# Refining a nanobody against an *Egibacter rhizosphaerae* acyltransferase

The surface that this nanobody covers on its target, an acyltransferase from *Egibacter rhizosphaerae*, has three parts. Short strands present hydrophobic side chains, neighbouring loops display an arginine and a tryptophan, and a glycine-rich tail ends the chain.

Target sequence: MDRSARIDRGFRVRPLGMRAGGPRIHLEEGVIVGRFALFQGRGTIRFGPYSRCRANCLFDAGESISVGAYTGIADYVSVRDTDHRFERTDQLIRDQGVVTSPVEIGRDVWIGHGATILKGVTIGNGAVVAAGAVVIEDVPELGIVGGVPAKVIGYRGEGTAG

Starting nanobody: QVQLQESGGGLVQAGGSLRLSCAASGYTFGIIIMGWYRQAPGKEREFVAAISRGGKPRYADSVKGRFTISRDNAKNTVYLQMNSLKPEDTAVYYCAALDRRRDFEMYWGQGTQVTVSS

Co-folded model of the target and the binder:
């Protein structure tokens, strides 16, 4: 963790599974982690320079979650790179293991309040994820996505200046 | 803070046309995109069309060439002209607006029913 990184009160790190140890956490220069954030899992969680998350965010990495430089993440955002398997009906879901696929969030991204980012998603540089969106597919560079499931509804620089 | 009011839904025969309207009220200066989603019974809500404040439209593939979205910025109103309607277009149509000020929040209307009979 870079010495200039700041972590607000109520931050928790929680290992998951049967083995000891929590996530590998790398917070680069100028990172701010908001109140009551929860980082968990056995994978890597990396925040690039001057990126930030607000309060009550969840980062659950079984493999890796990366957040690019200058990216802002609003309150109550959930980011997960892991899903449970469920296809076998002769075993309990909890006994079928997991599938992981890394999440990569680019630089200069904004992720709105209450959004959910699911496994394997790449969010391109400069993208905007609207509040409450559930992102299950890649978001193109500069794309603006919204809804459940999130769909591209515009691009930055295409008459969207406000 | 932003309220959306849809109108123009109804019953129409296949091949017919309808024009939906959605007026935004309240503090609308932060709205950068307005558009339409639809939800058929038992299906997920899906994107139909959107238009930026600058007038750039986008369409779902399933409606491209048949639907036209337009915007009257002076009235804070978005329109959806729906031509060559098919039974598959039957759904509740929801107006949506993206407001940059509140962490890019989506505002939704209450929906208007469009029913296309064969």

Every structure described here, and every gain, loss or tie, is a computed estimate rather than a measurement. Residues are numbered sequentially along each chain, without an antibody numbering scheme.

At the start, the binder's CDR3 meets the target loops, while CDR2 follows the tail. Binder Ile33, Phe47 and Ala50 gather around target Ile153 on the strands. Each step makes one or two replacements in the current lead, the best design so far, and is judged against it.

## CDR3 and the target loops

Step 1 combines D103W and E105D, which appear in the prediction to impair binding. Binder Asp103 forms a salt bridge with target Arg54 and rests on target Trp110, while binder Glu105 only grazes target Ala131. The variant cannot be placed reliably. Tryptophan would remove both the salt bridge and a possible repulsion from target Asp75, but its effect cannot be separated from that of E105D.

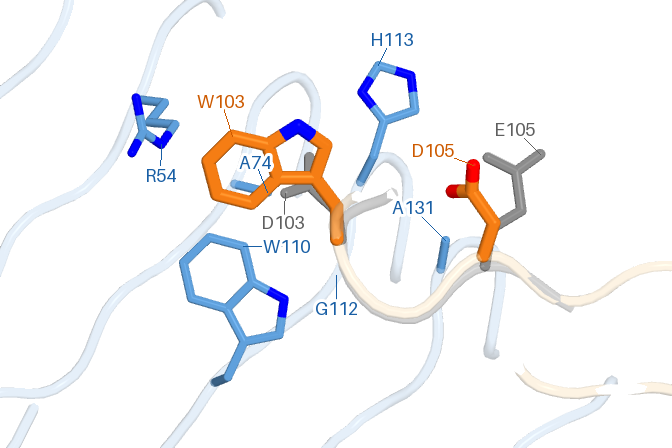
D103W and E105D near target Arg54, Trp110 and Ala131, with old side chains gray, new ones orange and target residues blue. In every panel, a dashed line is a polar contact in that particular model; the text follows the consensus of the predictions, so the two can differ.

Step 2 pairs L98K with E105M, and the predicted outcome for target engagement is a large loss. Binder Leu98 lightly touches target Ala130, Ile144 and Ile153. No dependable model of the variant emerges, though a lysine charge beside this nonpolar patch is a plausible cost.

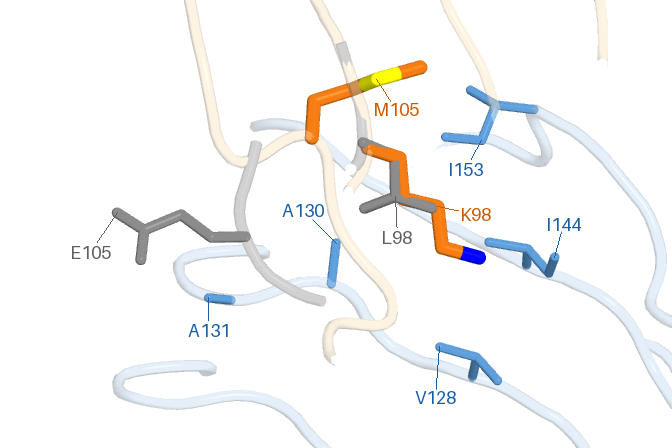
L98K and E105M, overlaid on the earlier design's pose, near target Ala130, Ala131, Ile144 and Ile153.

## CDR1 and CDR2 along the strands and tail

With I32V and A50I in step 3, binding is expected to fall far below that of the current lead, still the starting design. Binder Ile32 lies against target Thr160, and binder Ala50 against target Ile153. The variant's position is uncertain. Valine may shorten the reach to the tail, or isoleucine may crowd a space suited to alanine.

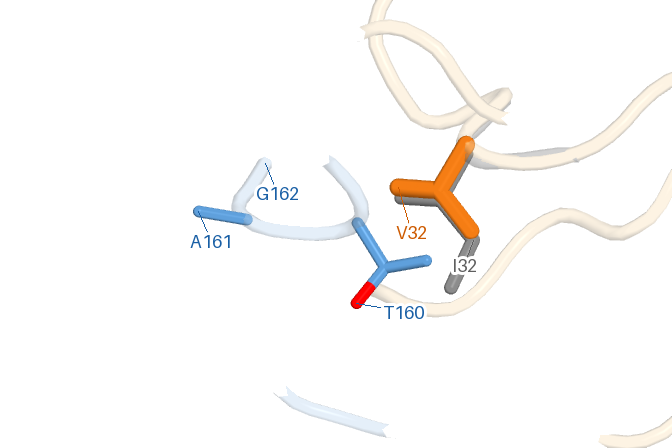
I32V, overlaid on the earlier design's pose, beside target Thr160, Ala161 and Gly162.

In step 4, what F29S and S52T do to predicted binding is improve it. Binder position 29 has no persistent target contact before or after. Binder Thr52 keeps the serine's hydrogen bond to the backbone of target Glu158, also bonds to that of Gly159, and fits against Gly159 and Thr160.

Threonine retains the hydroxyl that exposed backbone can use and adds a methyl group for packing. This makes S52T the likelier contributor, although F29S could act indirectly. Both replacements are carried forward.

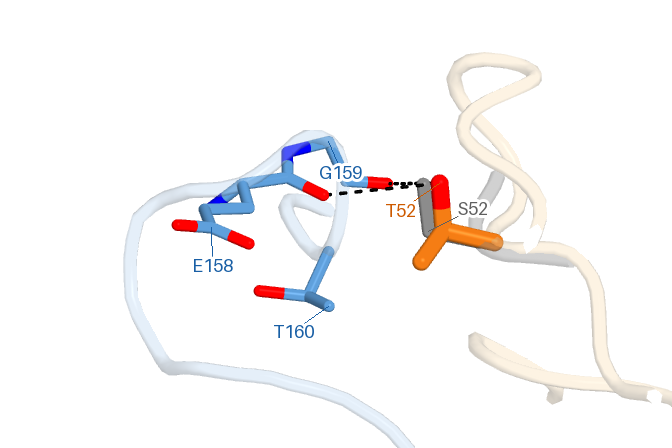
S52T beside target Glu158, Gly159 and Thr160.

Step 5 introduces K56H and, in CDR3, R100H, which appear to leave modelled binding about the same. Binder position 56 trades a salt bridge with target Glu158 for a hydrogen bond to its backbone, and His100 settles against target Gly162, which the arginine only brushes. Elsewhere, binder Arg53 gains a hydrogen bond to the backbone of target Ala161, and binder Asp103 gains one to target Trp110 while losing contact with Ala74. New contacts need not add up to a benefit, and the current lead stays.

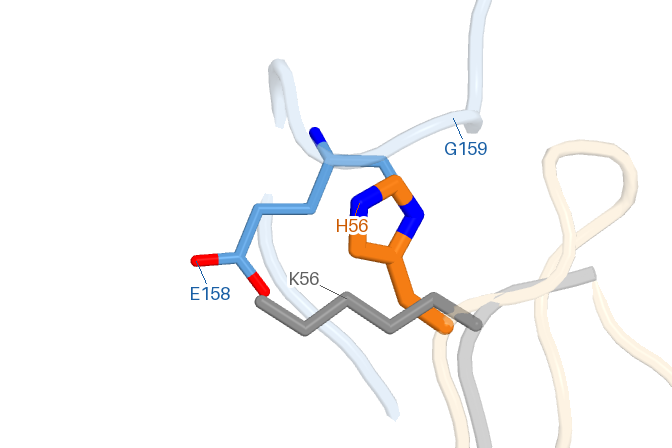
K56H beside target Glu158 and Gly159.

For I33K with R58D in step 6, the computed outcome is a steep loss of binding. Binder Ile33 nestles against target Ile144, Ile153 and Thr160, and binder Arg58 also leans on Ile153. The variant has no trustworthy placement, but a lysine charge among those isoleucines could be costly, as could the short reach of aspartate.

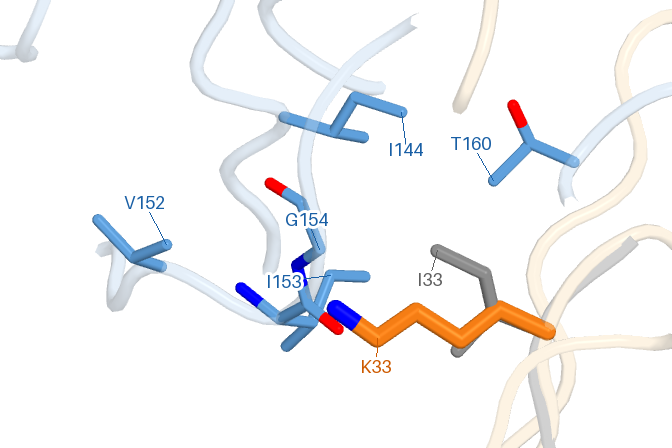
I33K, overlaid on the earlier design's pose, near target Ile144, Ile153 and Thr160.

## Around target Arg54, Trp110 and Ile153

Once I33L and D103G are made in step 7, binding is expected to decrease sharply. In the current lead, binder Asp103 pairs with target Arg54, touches Ala74, Trp110 and Gly112, and shares a backbone hydrogen bond with Ala131. Glycine would give up the side-chain contacts and loosen CDR3, while leucine may fit the target isoleucines differently. Without a reliable model, either could be responsible.

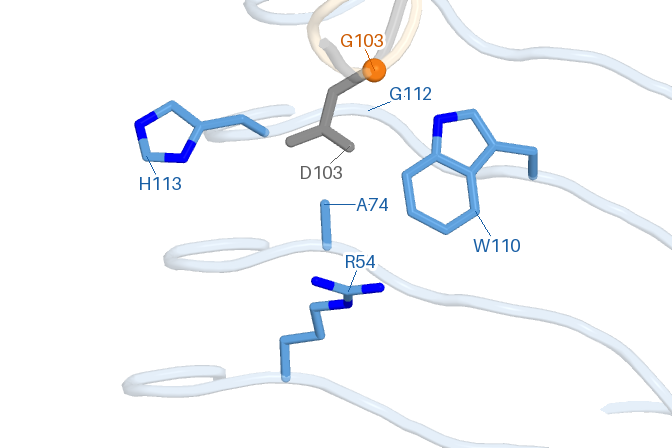
D103G near target Arg54, Ala74, Trp110 and Gly112.

What I32N and D103N do in step 8 is greatly reduce predicted binding. Asparagine at binder position 103 keeps roughly the shape of aspartate but lacks the charge that attracts target Arg54. At position 32, it puts a polar group where isoleucine meets target Thr160. The resulting contacts cannot be determined.

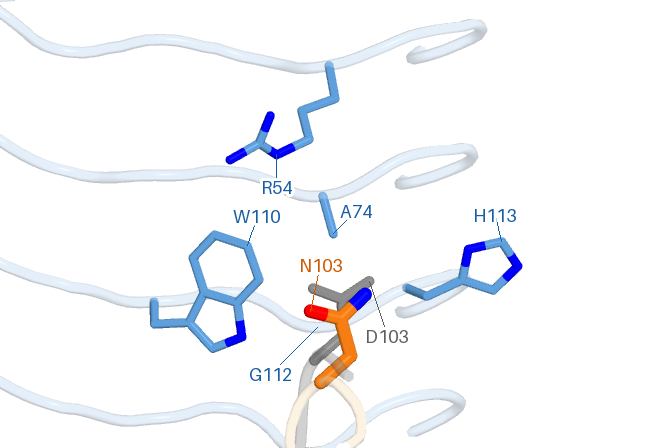
D103N near target Arg54, Ala74 and Trp110.

Step 9 brings D103E and F104G, which appear to impair modelled binding severely. Binder Phe104 lays its ring against target Trp110 and Val128, and its backbone hydrogen bonds to that of Ala131. No convincing complex is found for the variant. Glutamate preserves the charge at position 103, so its extra length, the missing ring next door, or both may be at fault.

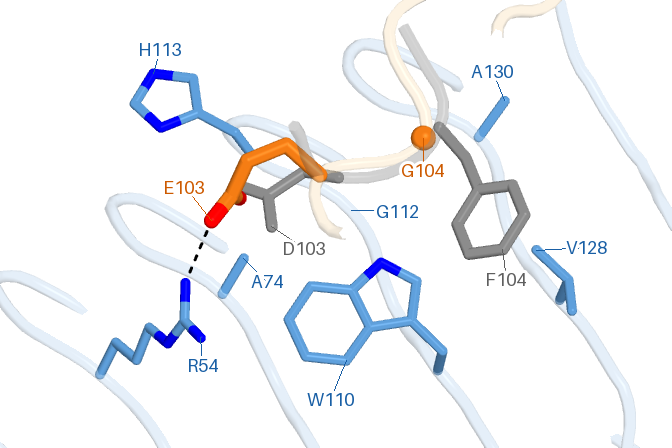
D103E and F104G near target Arg54, Trp110 and Val128.

In step 10, the predicted result of L98I with F104Y is a large drop in binding. Binder Leu98 sits against target Ile153 in the current lead, and isoleucine moves the side-chain branch closer to the backbone. Tyrosine adds a hydroxyl to the ring facing target Trp110 and Val128. These modest changes leave the binder without a clear placement, suggesting a tight fit at one site or both.

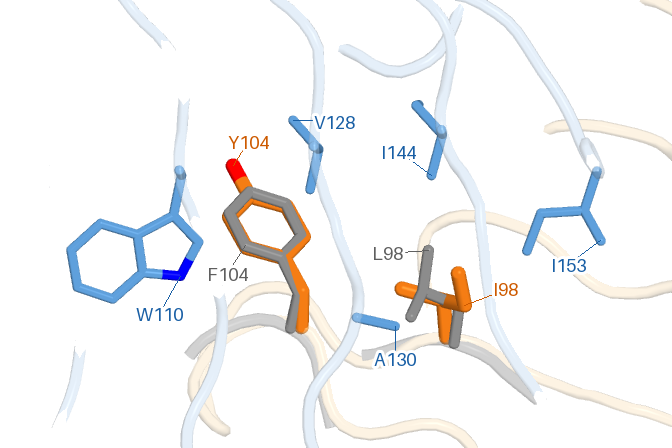
L98I and F104Y near target Trp110, Val128, Ile144 and Ile153.

With L98G alone in step 11, binding is expected to fall far short of the current lead. Although the variant's contacts are unresolved, this loss belongs to a single replacement. Removing the leucine probably leaves a gap beside target Ile153 and may make the base of CDR3 more flexible.

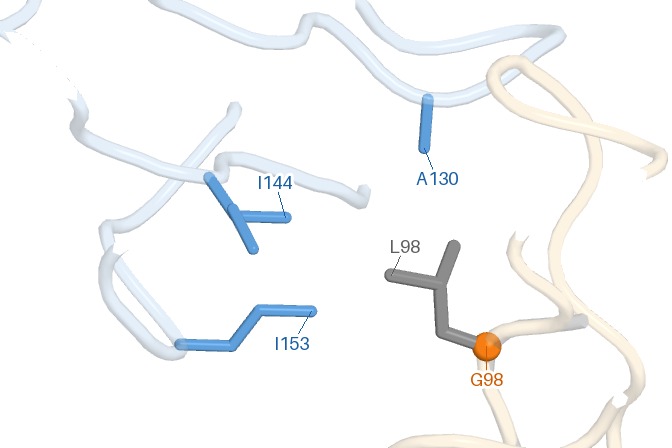
L98G, overlaid on the earlier design's pose, near target Ala130, Ile144 and Ile153.

The effect of D103N and F104N in step 12 is to reduce computed binding heavily. Neutral amides replace both the charge facing target Arg54 and the ring covering target Trp110 and Val128. No credible arrangement emerges, plausibly because asparagine can supply neither kind of interaction.

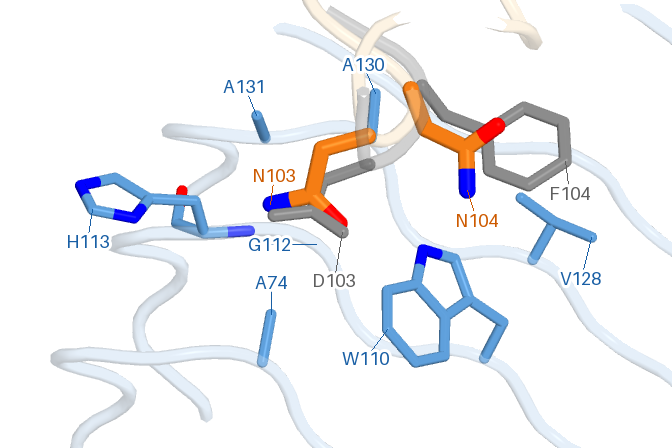
D103N and F104N near target Trp110, Val128 and Ala131.

## The backbone of the target's tail

Step 13 makes the replacement I32Y, which appears to improve predicted binding. Where isoleucine touches target Thr160, binder Tyr32 lies against target Ile144 and Gly159 and hydrogen bonds to the backbone of Tyr155, Gly157, Glu158 and Gly159. Tyrosine seems suited to this junction because it offers a nonpolar ring for the strand and a polar tip for the tail, with a reach that valine and asparagine lack.

The neighbours adjust. Binder Ile33 loses contact with target Thr160, and binder Thr52 releases target Gly159, against which binder Arg53 now rests. Binder Gly54 gains a backbone hydrogen bond with target Glu158, and binder Arg58 meets target Gly154. I32Y joins F29S and S52T in the current lead.

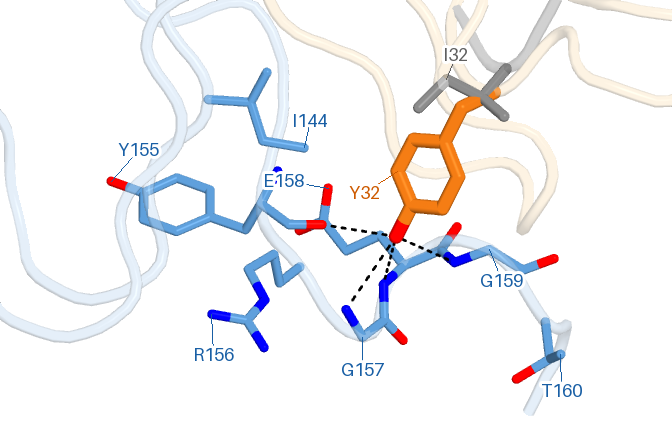
I32Y beside target Ile144 and the stretch from Tyr155 to Thr160.

For G54N with F104Y in step 14, the modelled outcome is a large loss of binding. Binder Asn54 keeps the backbone hydrogen bond with target Glu158 and adds further bonding and packing there. Binder Tyr104 retains the phenylalanine's contacts, while binder Tyr32 and Tyr37 gain contact with target Glu158 and Gly147, respectively. These contacts do not explain the loss, and neither replacement can be singled out.

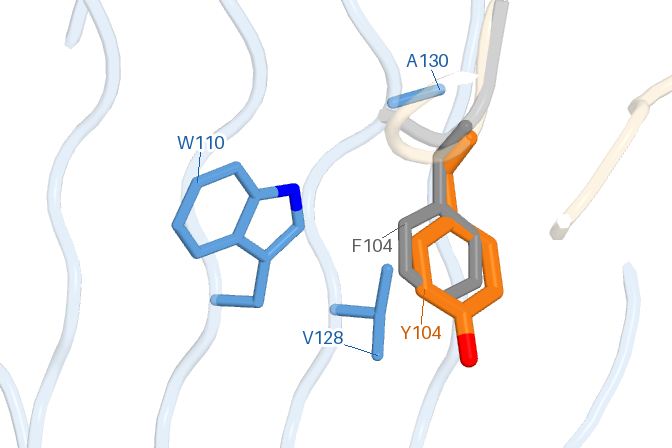
F104Y beside target Trp110, Val128 and Ala130.

## Across the three CDRs

Once R100A and R101D are introduced in step 15, binding is expected to increase over the current lead. Neither CDR3 position holds a lasting target contact before or after, so direct interactions offer no explanation. Removing two positive charges and adding a negative one might alter long-range electrostatics or the loop's preferred shape. Both replacements are kept.

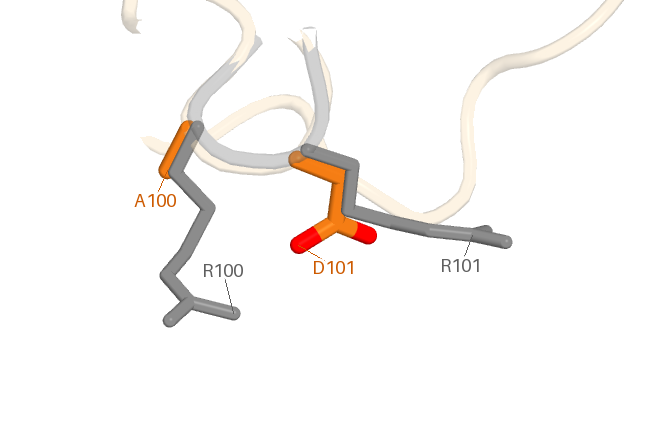
R100A and R101D, with no target residue close enough to be drawn.

What G54Y does in step 16 is lower predicted binding drastically. Binder Gly54 bonds backbone to backbone with target Glu158, and the variant cannot be positioned with confidence. Glycine may permit a turn or close approach that larger residues hinder, which would also fit the loss in the variant carrying G54N.

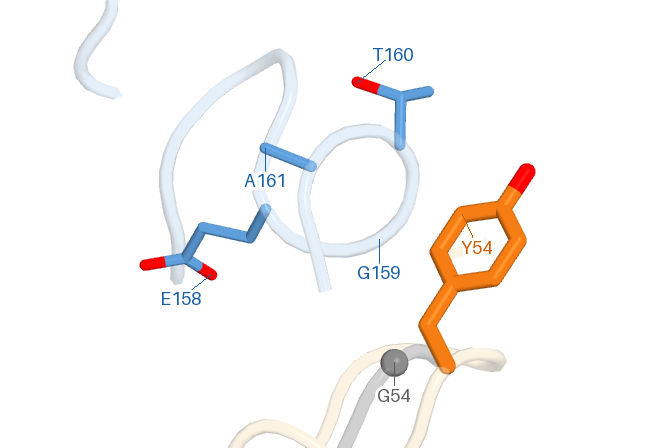
G54Y beside target Glu158, Gly159 and Thr160.

Step 17 makes D103L alone, and it appears to weaken computed binding greatly. The salt bridge with target Arg54 disappears, and leucine only skims target Trp110, Gly112 and Ala131. A new contact between binder Met106 and target Gly146 does not compensate. This isolates the value of aspartate here, and the earlier variants are consistent with a need for both its charge and its compact size.

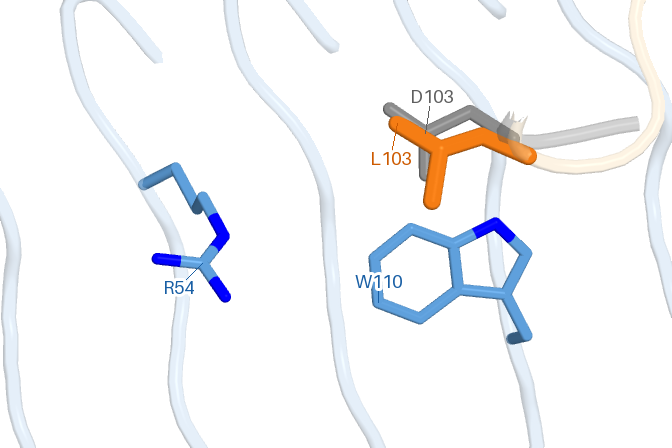
D103L beside target Arg54 and Trp110.

In step 18, the predicted outcome of I33Y with K56Y is a major loss of binding. Binder Ile33 fits against target Ile144 and Ile153, and binder Lys56 lies along target Glu158. The variant's geometry is uncertain. Tyrosine may be too bulky at either site, and the losses with lysine and leucine at position 33 also hint at a preference for isoleucine's shape.

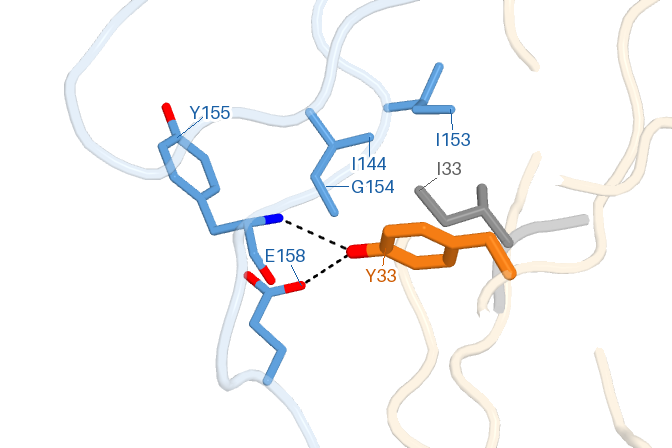
I33Y near target Ile144, Ile153 and Tyr155.

## The whole interface

The best design overall carries F29S, I32Y, S52T, R100A and R101D. It is predicted to bind far better than the starting nanobody, with moderate confidence in the modelled interface.

Final nanobody: QVQLQESGGGLVQAGGSLRLSCAASGYTSGIYIMGWYRQAPGKEREFVAAITRGGKPRYADSVKGRFTISRDNAKNTVYLQMNSLKPEDTAVYYCAALDADRDFEMYWGQGTQVTVSS

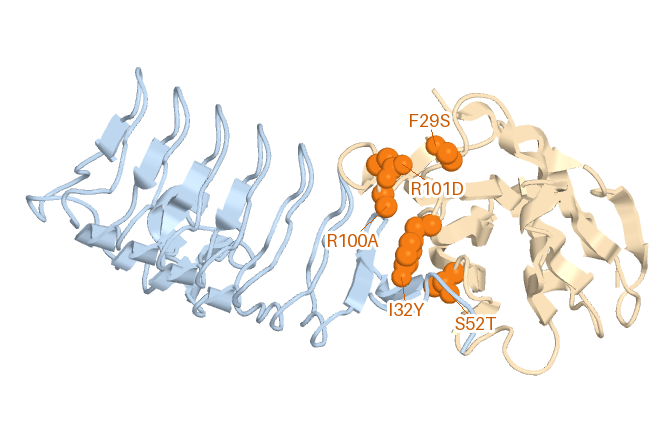
The final complex, with the target pale blue, the binder pale orange and side chains that differ from the start as orange spheres.

Along the target's tail, the predictions favor side chains that pack while hydrogen bonding to backbone: tyrosine at binder position 32 and probably threonine at 52, with glycine retained at 54. On the strands, they favor keeping binder Ile33, Ala50 and Leu98 near target Ile144, Ile153 and the adjacent Ala130, though only Leu98 is tested alone. Binder Tyr37, Phe47 and Met106 also contact this region but are never varied.

At the target loops, the preferred arrangement is binder Asp103 facing target Arg54, with binder Phe104 against target Trp110 and Val128. Alanine and aspartate are favored together over the arginines at binder positions 100 and 101, for reasons that remain unclear.

The clearest replacements to avoid, according to the predictions, are those that strip the side chain from binder position 98, put a bulky ring at 54, or exchange the acid at 103 for a hydrophobic residue. With less certainty, the paired replacements also argue against altering Ile33 or Phe104 and against introducing charges beside the target's hydrophobic strands.